The target is a muconolactone isomerase domain-containing protein from Cytophagales.

Target sequence: MAKFVVTLRLPDFFDEDFIALIPRHRAFISRLIEDNVIDSYAISADRTRGWVTMNGQSAEAIRAVVEQFPLYRFLRGVEIDELFVFDSKASHFPAISLN

Starting binder sequence: NNINEENIEEIKELIEEIKDLQDEIKDLVFDLLFGNIFDGDIDEEEEEEKMEEIREKLRELRRLIEELRELLEQL

A model of the two together, with the target as the first chain:
Amino acid sequence: MAKFVVTLRLPDFFDEDFIALIPRHRAFISRLIEDNVIDSYAISADRTRGWVTMNGQSAEAIRAVVEQFPLYRFLRGVEIDELFVFDSKASHFPAISLN
Amino acid sequence: NNINEENIEEIKELIEEIKDLQDEIKDLVFDLLFGNIFDGDIDEEEEEEKMEEIREKLRELRRLIEELRELLEQL
């Protein structure tokens, strides 16, 4: 199991088809977080990019998961980089107790 | 040419209104998508309320864009 950072180029226009998928997308992401497939995410201040840290077997496996995002077709780009080192401050909350 | 000048000024005002509404929609969408997923996510009722707010603003945006197109046809 390896760690990856996924860089997402985010859309700047939203139509009814996009909006209709939001609940499904939020549920999908929540499930990935619960299953420890997603560790963290961040969105740029100008809302043009997102960064998602993910766990998986390979970059190809991570891309397959990203392609299943309900909102995938609205993304303007996806880049995946395998991480040599991922280091972060320990959580103050249940994430430690759930280990 | 006074009519054209009035239409041009109205067009400028409408373009600014459209830009402001687009920014507002963007903020609402990103807050809904990325707000509080890890801790204390919103429930289905609050989600639907936010969705409806976004939809109402999208309908207003479409109305403003159609108004803009009509004004442009008058030039």

All structures and changes in binding here are predictions, not measurements.

Would L33E in the binder disrupt binding to the target? Yes, predicted binding is disrupted. L33, in the first helix, nestles against the target's F18, I22 and L71. Glutamate leaves that hydrophobic patch, touching target H25 and making a backbone hydrogen bond to R26 instead. A charge probably suits this greasy spot poorly, and the starting design remains the parent.

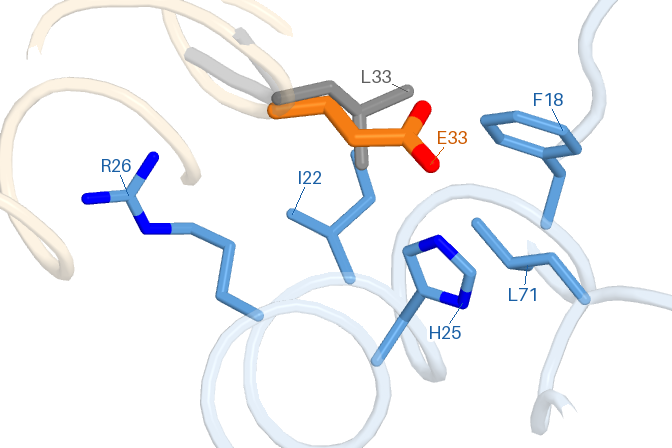
L33E near target F18, I22, H25, R26 and L71, with the old side chain gray, the new one orange and target residues blue. In every panel, a dashed line is a polar contact in that particular model; the text goes by what most predictions agree on, which may be fewer bonds.

Is R55K an upgrade? No, more of a predicted sidegrade, and it is not kept. R55, in the second helix, forms a salt bridge with target E16 and touches I19. Lysine retains only the I19 contact, which suggests that the bridge adds little.

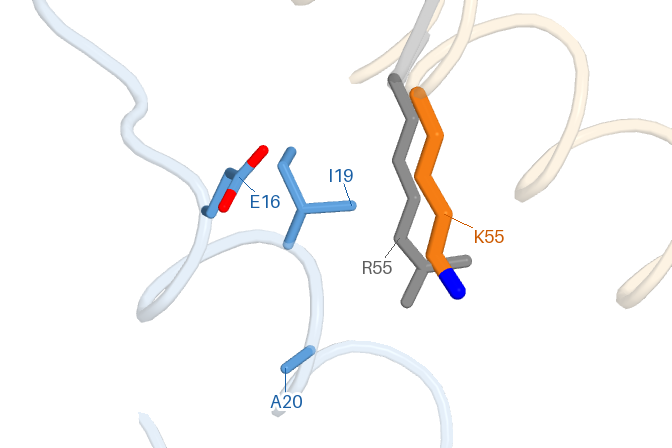
R55K near target E16, I19 and A20.

Quick question: does F34L make the binder bind better? No, predicted binding stays about the same. F34, in the loop between the helices, lies against target Y41 and I43, with a backbone hydrogen bond to Y41. Leucine keeps only the Y41 packing, but the binder's L33 and G35 gain backbone hydrogen bonds to target R26, perhaps compensating. The parent is unchanged.

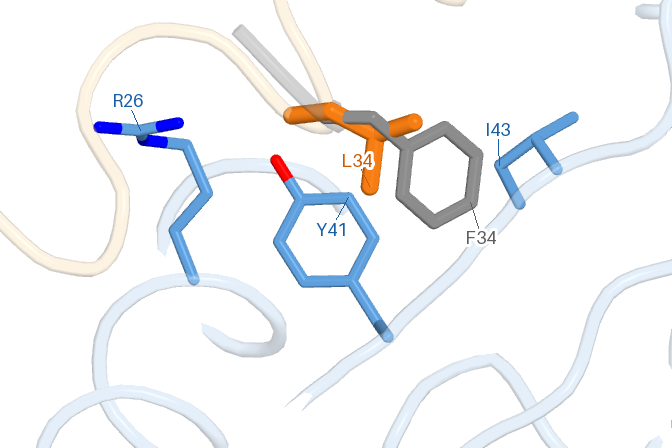
F34L near target R26, Y41 and I43.

Is V29L with L33I harmful or helpful? Harmful, according to the prediction, so both are dropped. In the first helix, position 29 keeps target F14 but trades F18 for I19, while position 33 loses target L71. Both remain hydrophobic, so shape may matter here, though neither substitution can be blamed alone.

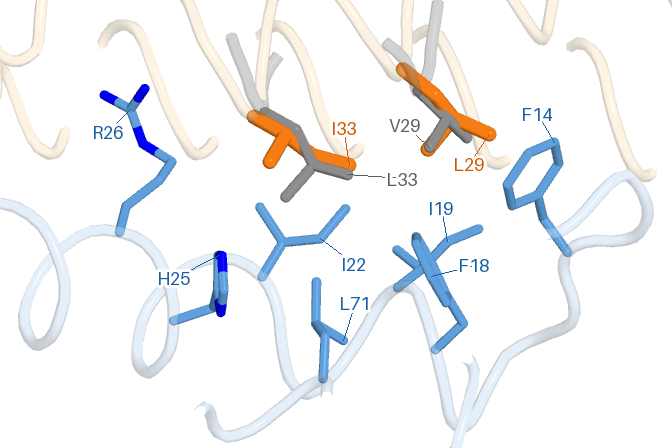
V29L and L33I near target F14, F18, I19, I22 and L71.

Would L32Q with D41E disrupt binding? Yes, modelled binding suffers, and the parent stands. Glutamine preserves the first-helix leucine's contacts with target I22 and R26, but the longer acid at loop position 41 loses its salt bridge to R26. The F34L variant lost that bridge without penalty, so the more polar residue at 32, or the combination, may be responsible.

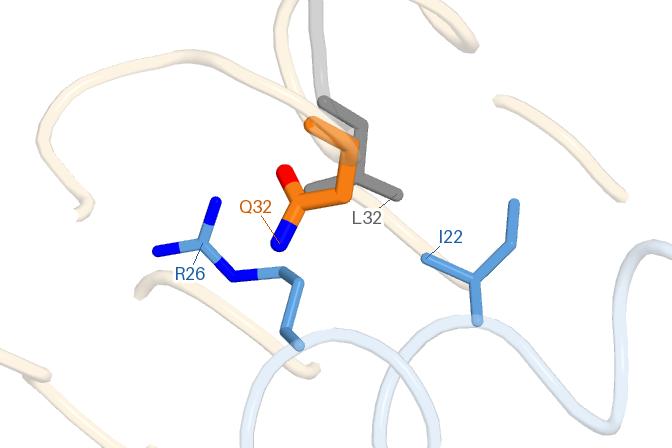
L32Q beside target I22 and R26.

Is G35P with M51V an upgrade? Yes, a predicted upgrade, and this variant becomes the parent. Loop residue G35 has no lasting target contact, whereas proline makes a backbone hydrogen bond to target Y41 as the binder's F34 gives up its own. In the second helix, valine keeps methionine's contact with target P23 but loses I19. Proline may steady the loop, although the two effects cannot be separated.

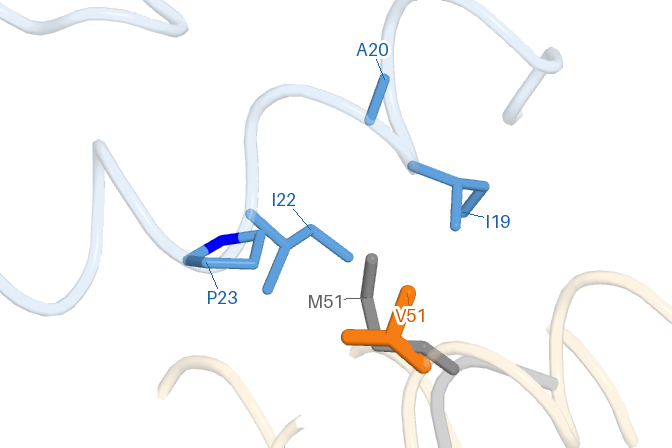
M51V near target I19, A20, I22 and P23.

Does D27S with E47A improve binding? No, the variant is predicted to bind worse and is set aside. D27 in the first helix forms a salt bridge with target R47, and E47 in the second forms one with target R26 while touching P23. The small, uncharged replacements only graze those arginines. Losing both bridges at once may be the cost.

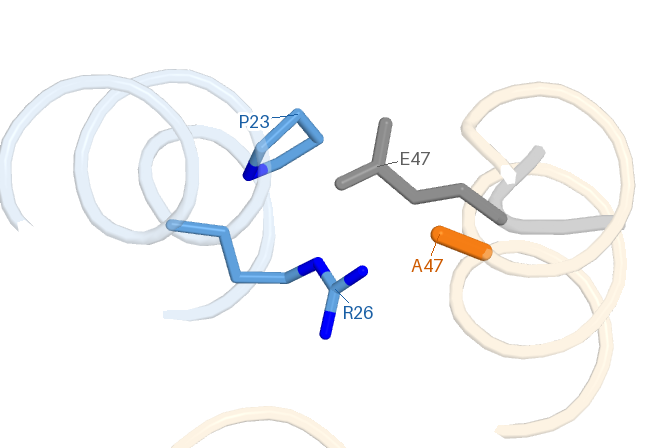
E47A near target P23 and R26.

Is F34M harmful or helpful? Neither, going by the prediction, so phenylalanine stays. Methionine keeps target Y41, exchanges I43 for I29 and adds a backbone hydrogen bond to R26. As with leucine, a nonpolar chain seems able to stand in for the ring.

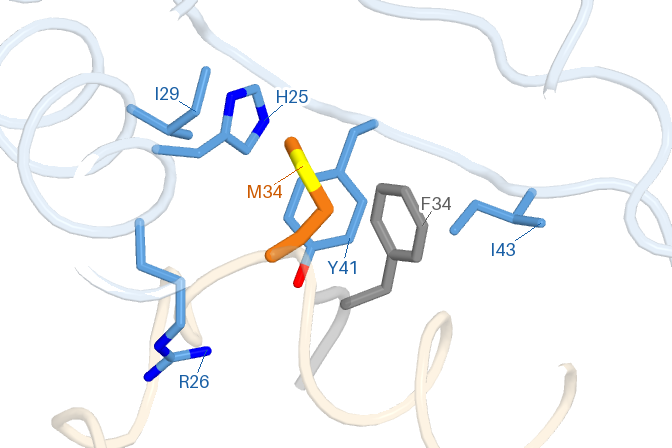
F34M near target R26, I29, Y41 and I43.

Would E47A with I54T disrupt binding? No, predicted binding looks undisturbed, and the parent is retained. Alanine again gives up the target R26 bridge and the P23 contact, while threonine, in the second helix, still touches target I19 as isoleucine does. The E47 bridge therefore seems dispensable, hinting that the earlier loss involved D27S, alone or in combination.

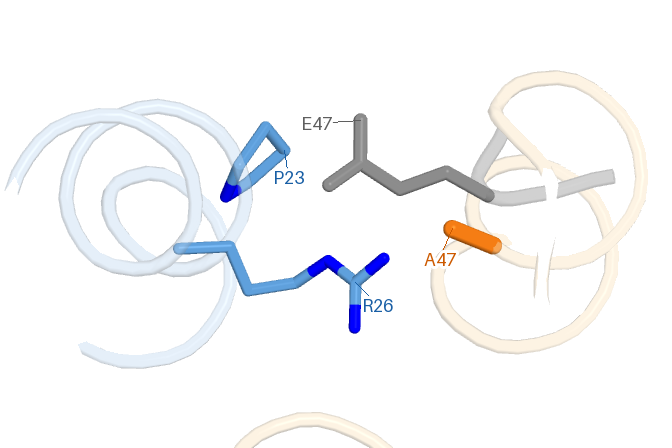
E47A beside target P23 and R26.

Is F30Y an upgrade? Yes, it is a computed upgrade and gives the new parent. The first-helix ring still sits among target L10, F14, I43 and R47, and tyrosine adds a hydrogen bond to the backbone of P11. The binder's I25 and K26 also gain contacts. The hydroxyl probably helps by finding a polar partner without sacrificing the ring's packing.

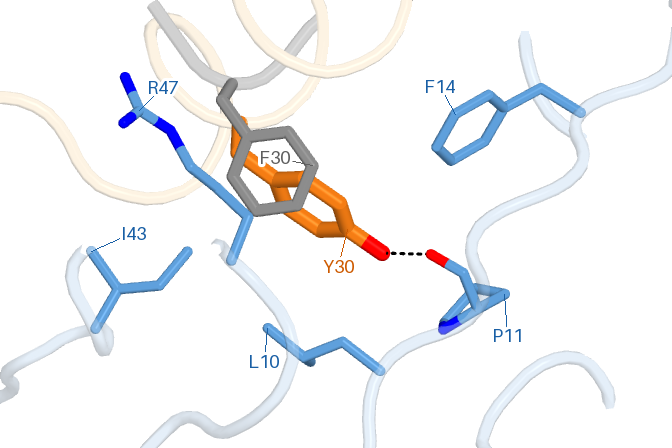
F30Y among target L10, P11, F14, I43 and R47.

Quick question: does F34Y make the binder bind better? No, it is expected to bind worse, so F34 stays. In this parent, phenylalanine fits against target L10, Y41, A42, I43 and G50. Tyrosine keeps only Y41 and I43 and gains no hydrogen bond, while the binder's Y30 loses target I43. This snug, largely nonpolar site may have neither room nor a partner for a hydroxyl.

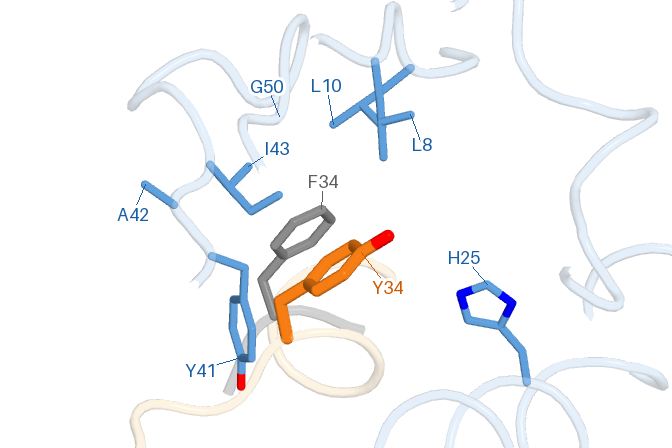
F34Y among target L10, Y41, A42, I43 and G50.

Are E5P, Q22N and I37P together harmful or helpful? Helpful, by prediction, and all three enter the parent. In the first helix, Q22 has no steady contact, but the shorter asparagine hydrogen-bonds to the target's D12 backbone and touches F13. The binder's K26 also gains a salt bridge to D12. Position 5 stays clear of the target, and loop position 37 loses a faint brush with Y41. Q22N offers the most visible explanation, but the prolines could contribute by shaping the backbone.

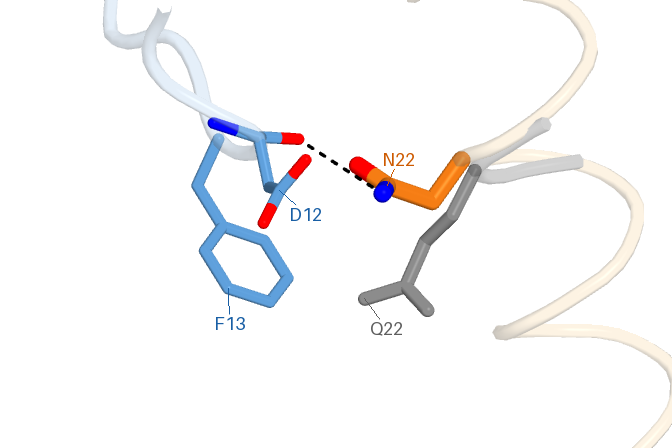
Q22N beside target D12 and F13.

Would Q74L disrupt binding? No, modelled binding is essentially unchanged, and the substitution is not adopted. Neither glutamine nor leucine makes steady contact with the target from this far end of the second helix.

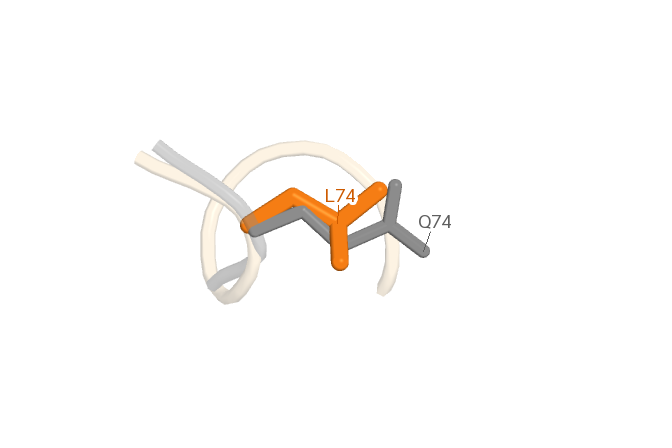
Q74L, with no target residue close enough to be drawn.

Is I54Q an upgrade? No, it is a predicted sidegrade and leaves the parent as it is. Glutamine touches target I19 just as isoleucine does, and the binder's L58 also picks up I19. Together with the threonine variant, this suggests that position 54 tolerates polar side chains.

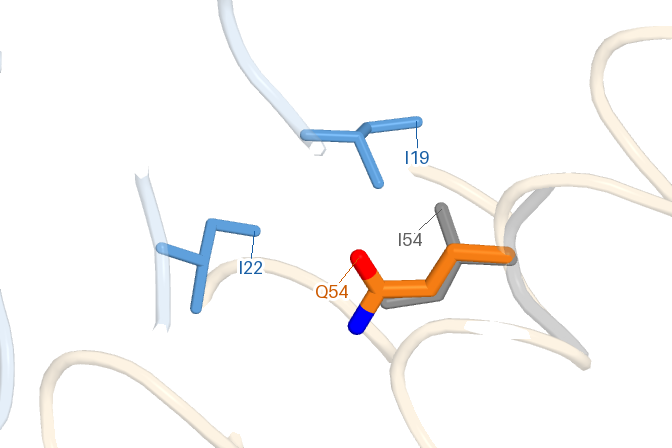
I54Q near target I19 and I22.

Does D27V improve binding? No, computed binding stays about level, so D27 remains. Valine replaces the salt bridge to target R47 with simple packing against it. That bridge thus looks dispensable too. The earlier D27S and E47A variant may have suffered from losing both bridges, or from serine offering so little contact.

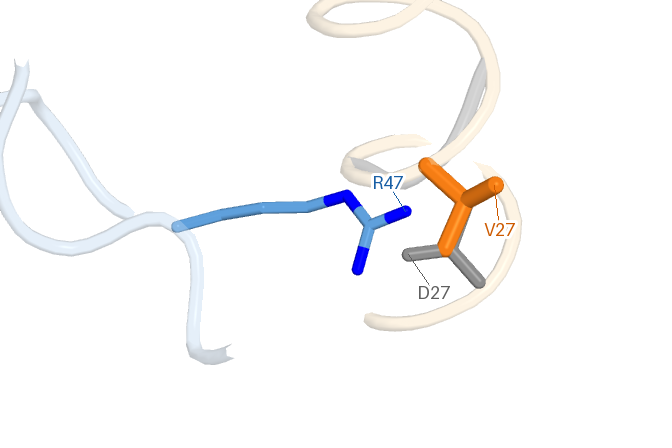
D27V beside target R47.

Are V29I, I54Q and L71V in the binder harmful or helpful? Harmful, the prediction says, and none is kept. Isoleucine retains valine's contacts with target F14, F18 and I22 and adds I19, but the binder's I25 loses target F14. Q54 still touches I19, and binder position 71, in the second helix, has no steady contact before or after. Since I54Q alone is neutral, plausible causes are crowding at 29 or weaker support for the helix from V71.

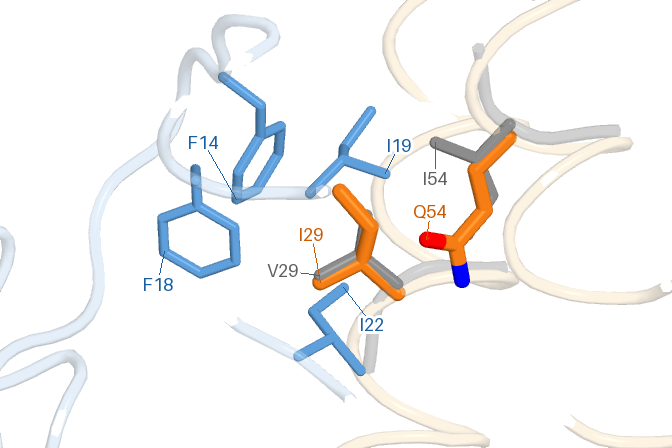
V29I and I54Q near target F14, F18, I19 and I22.

The best design carries E5P, Q22N, F30Y, G35P, I37P and M51V. It is predicted to be far better than the start, with a confidently modelled interface.

Final binder sequence: NNINPENIEEIKELIEEIKDLNDEIKDLVYDLLFPNPFDGDIDEEEEEEKVEEIREKLRELRRLIEELRELLEQL

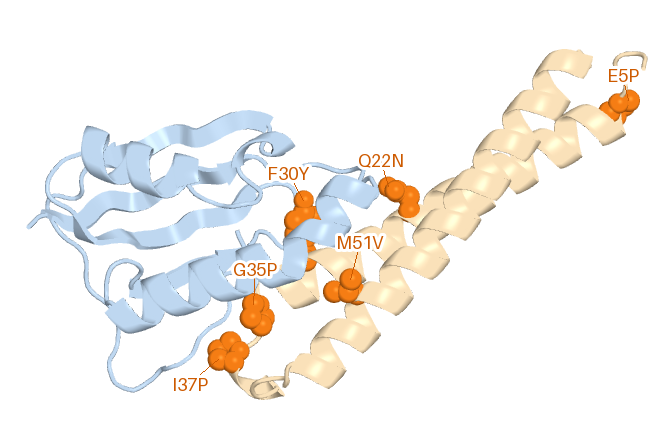
The whole final complex, with the target pale blue, the binder pale orange and side chains that differ from the start as orange spheres.

For this target, the predictions favor a hydrophobic core from the binder's first helix and loop. V29 and L33 cover the target's F14, F18 and I22, and L32 lies against I22 and R26. Position 30 does better with tyrosine, which both packs and reaches the target's P11 backbone. Position 34 suits a nonpolar side chain near target Y41 and I43, with phenylalanine retained and leucine or methionine tolerated in earlier parents.

Around that core, the favored design has N22 and K26 engaging target D12, and P35 hydrogen-bonding to the target's Y41, though N22 and P35 each arrived with other substitutions. The salt bridges from binder positions 27, 47 and 55 each appear expendable, and positions 54 and 74 are forgiving.

The predictions argue against glutamate at 33 and tyrosine at 34. Less certainly, because the evidence comes from combined substitutions, they also discourage enlarging V29, putting glutamine at 32, and trimming both D27 and E47 to small neutral residues.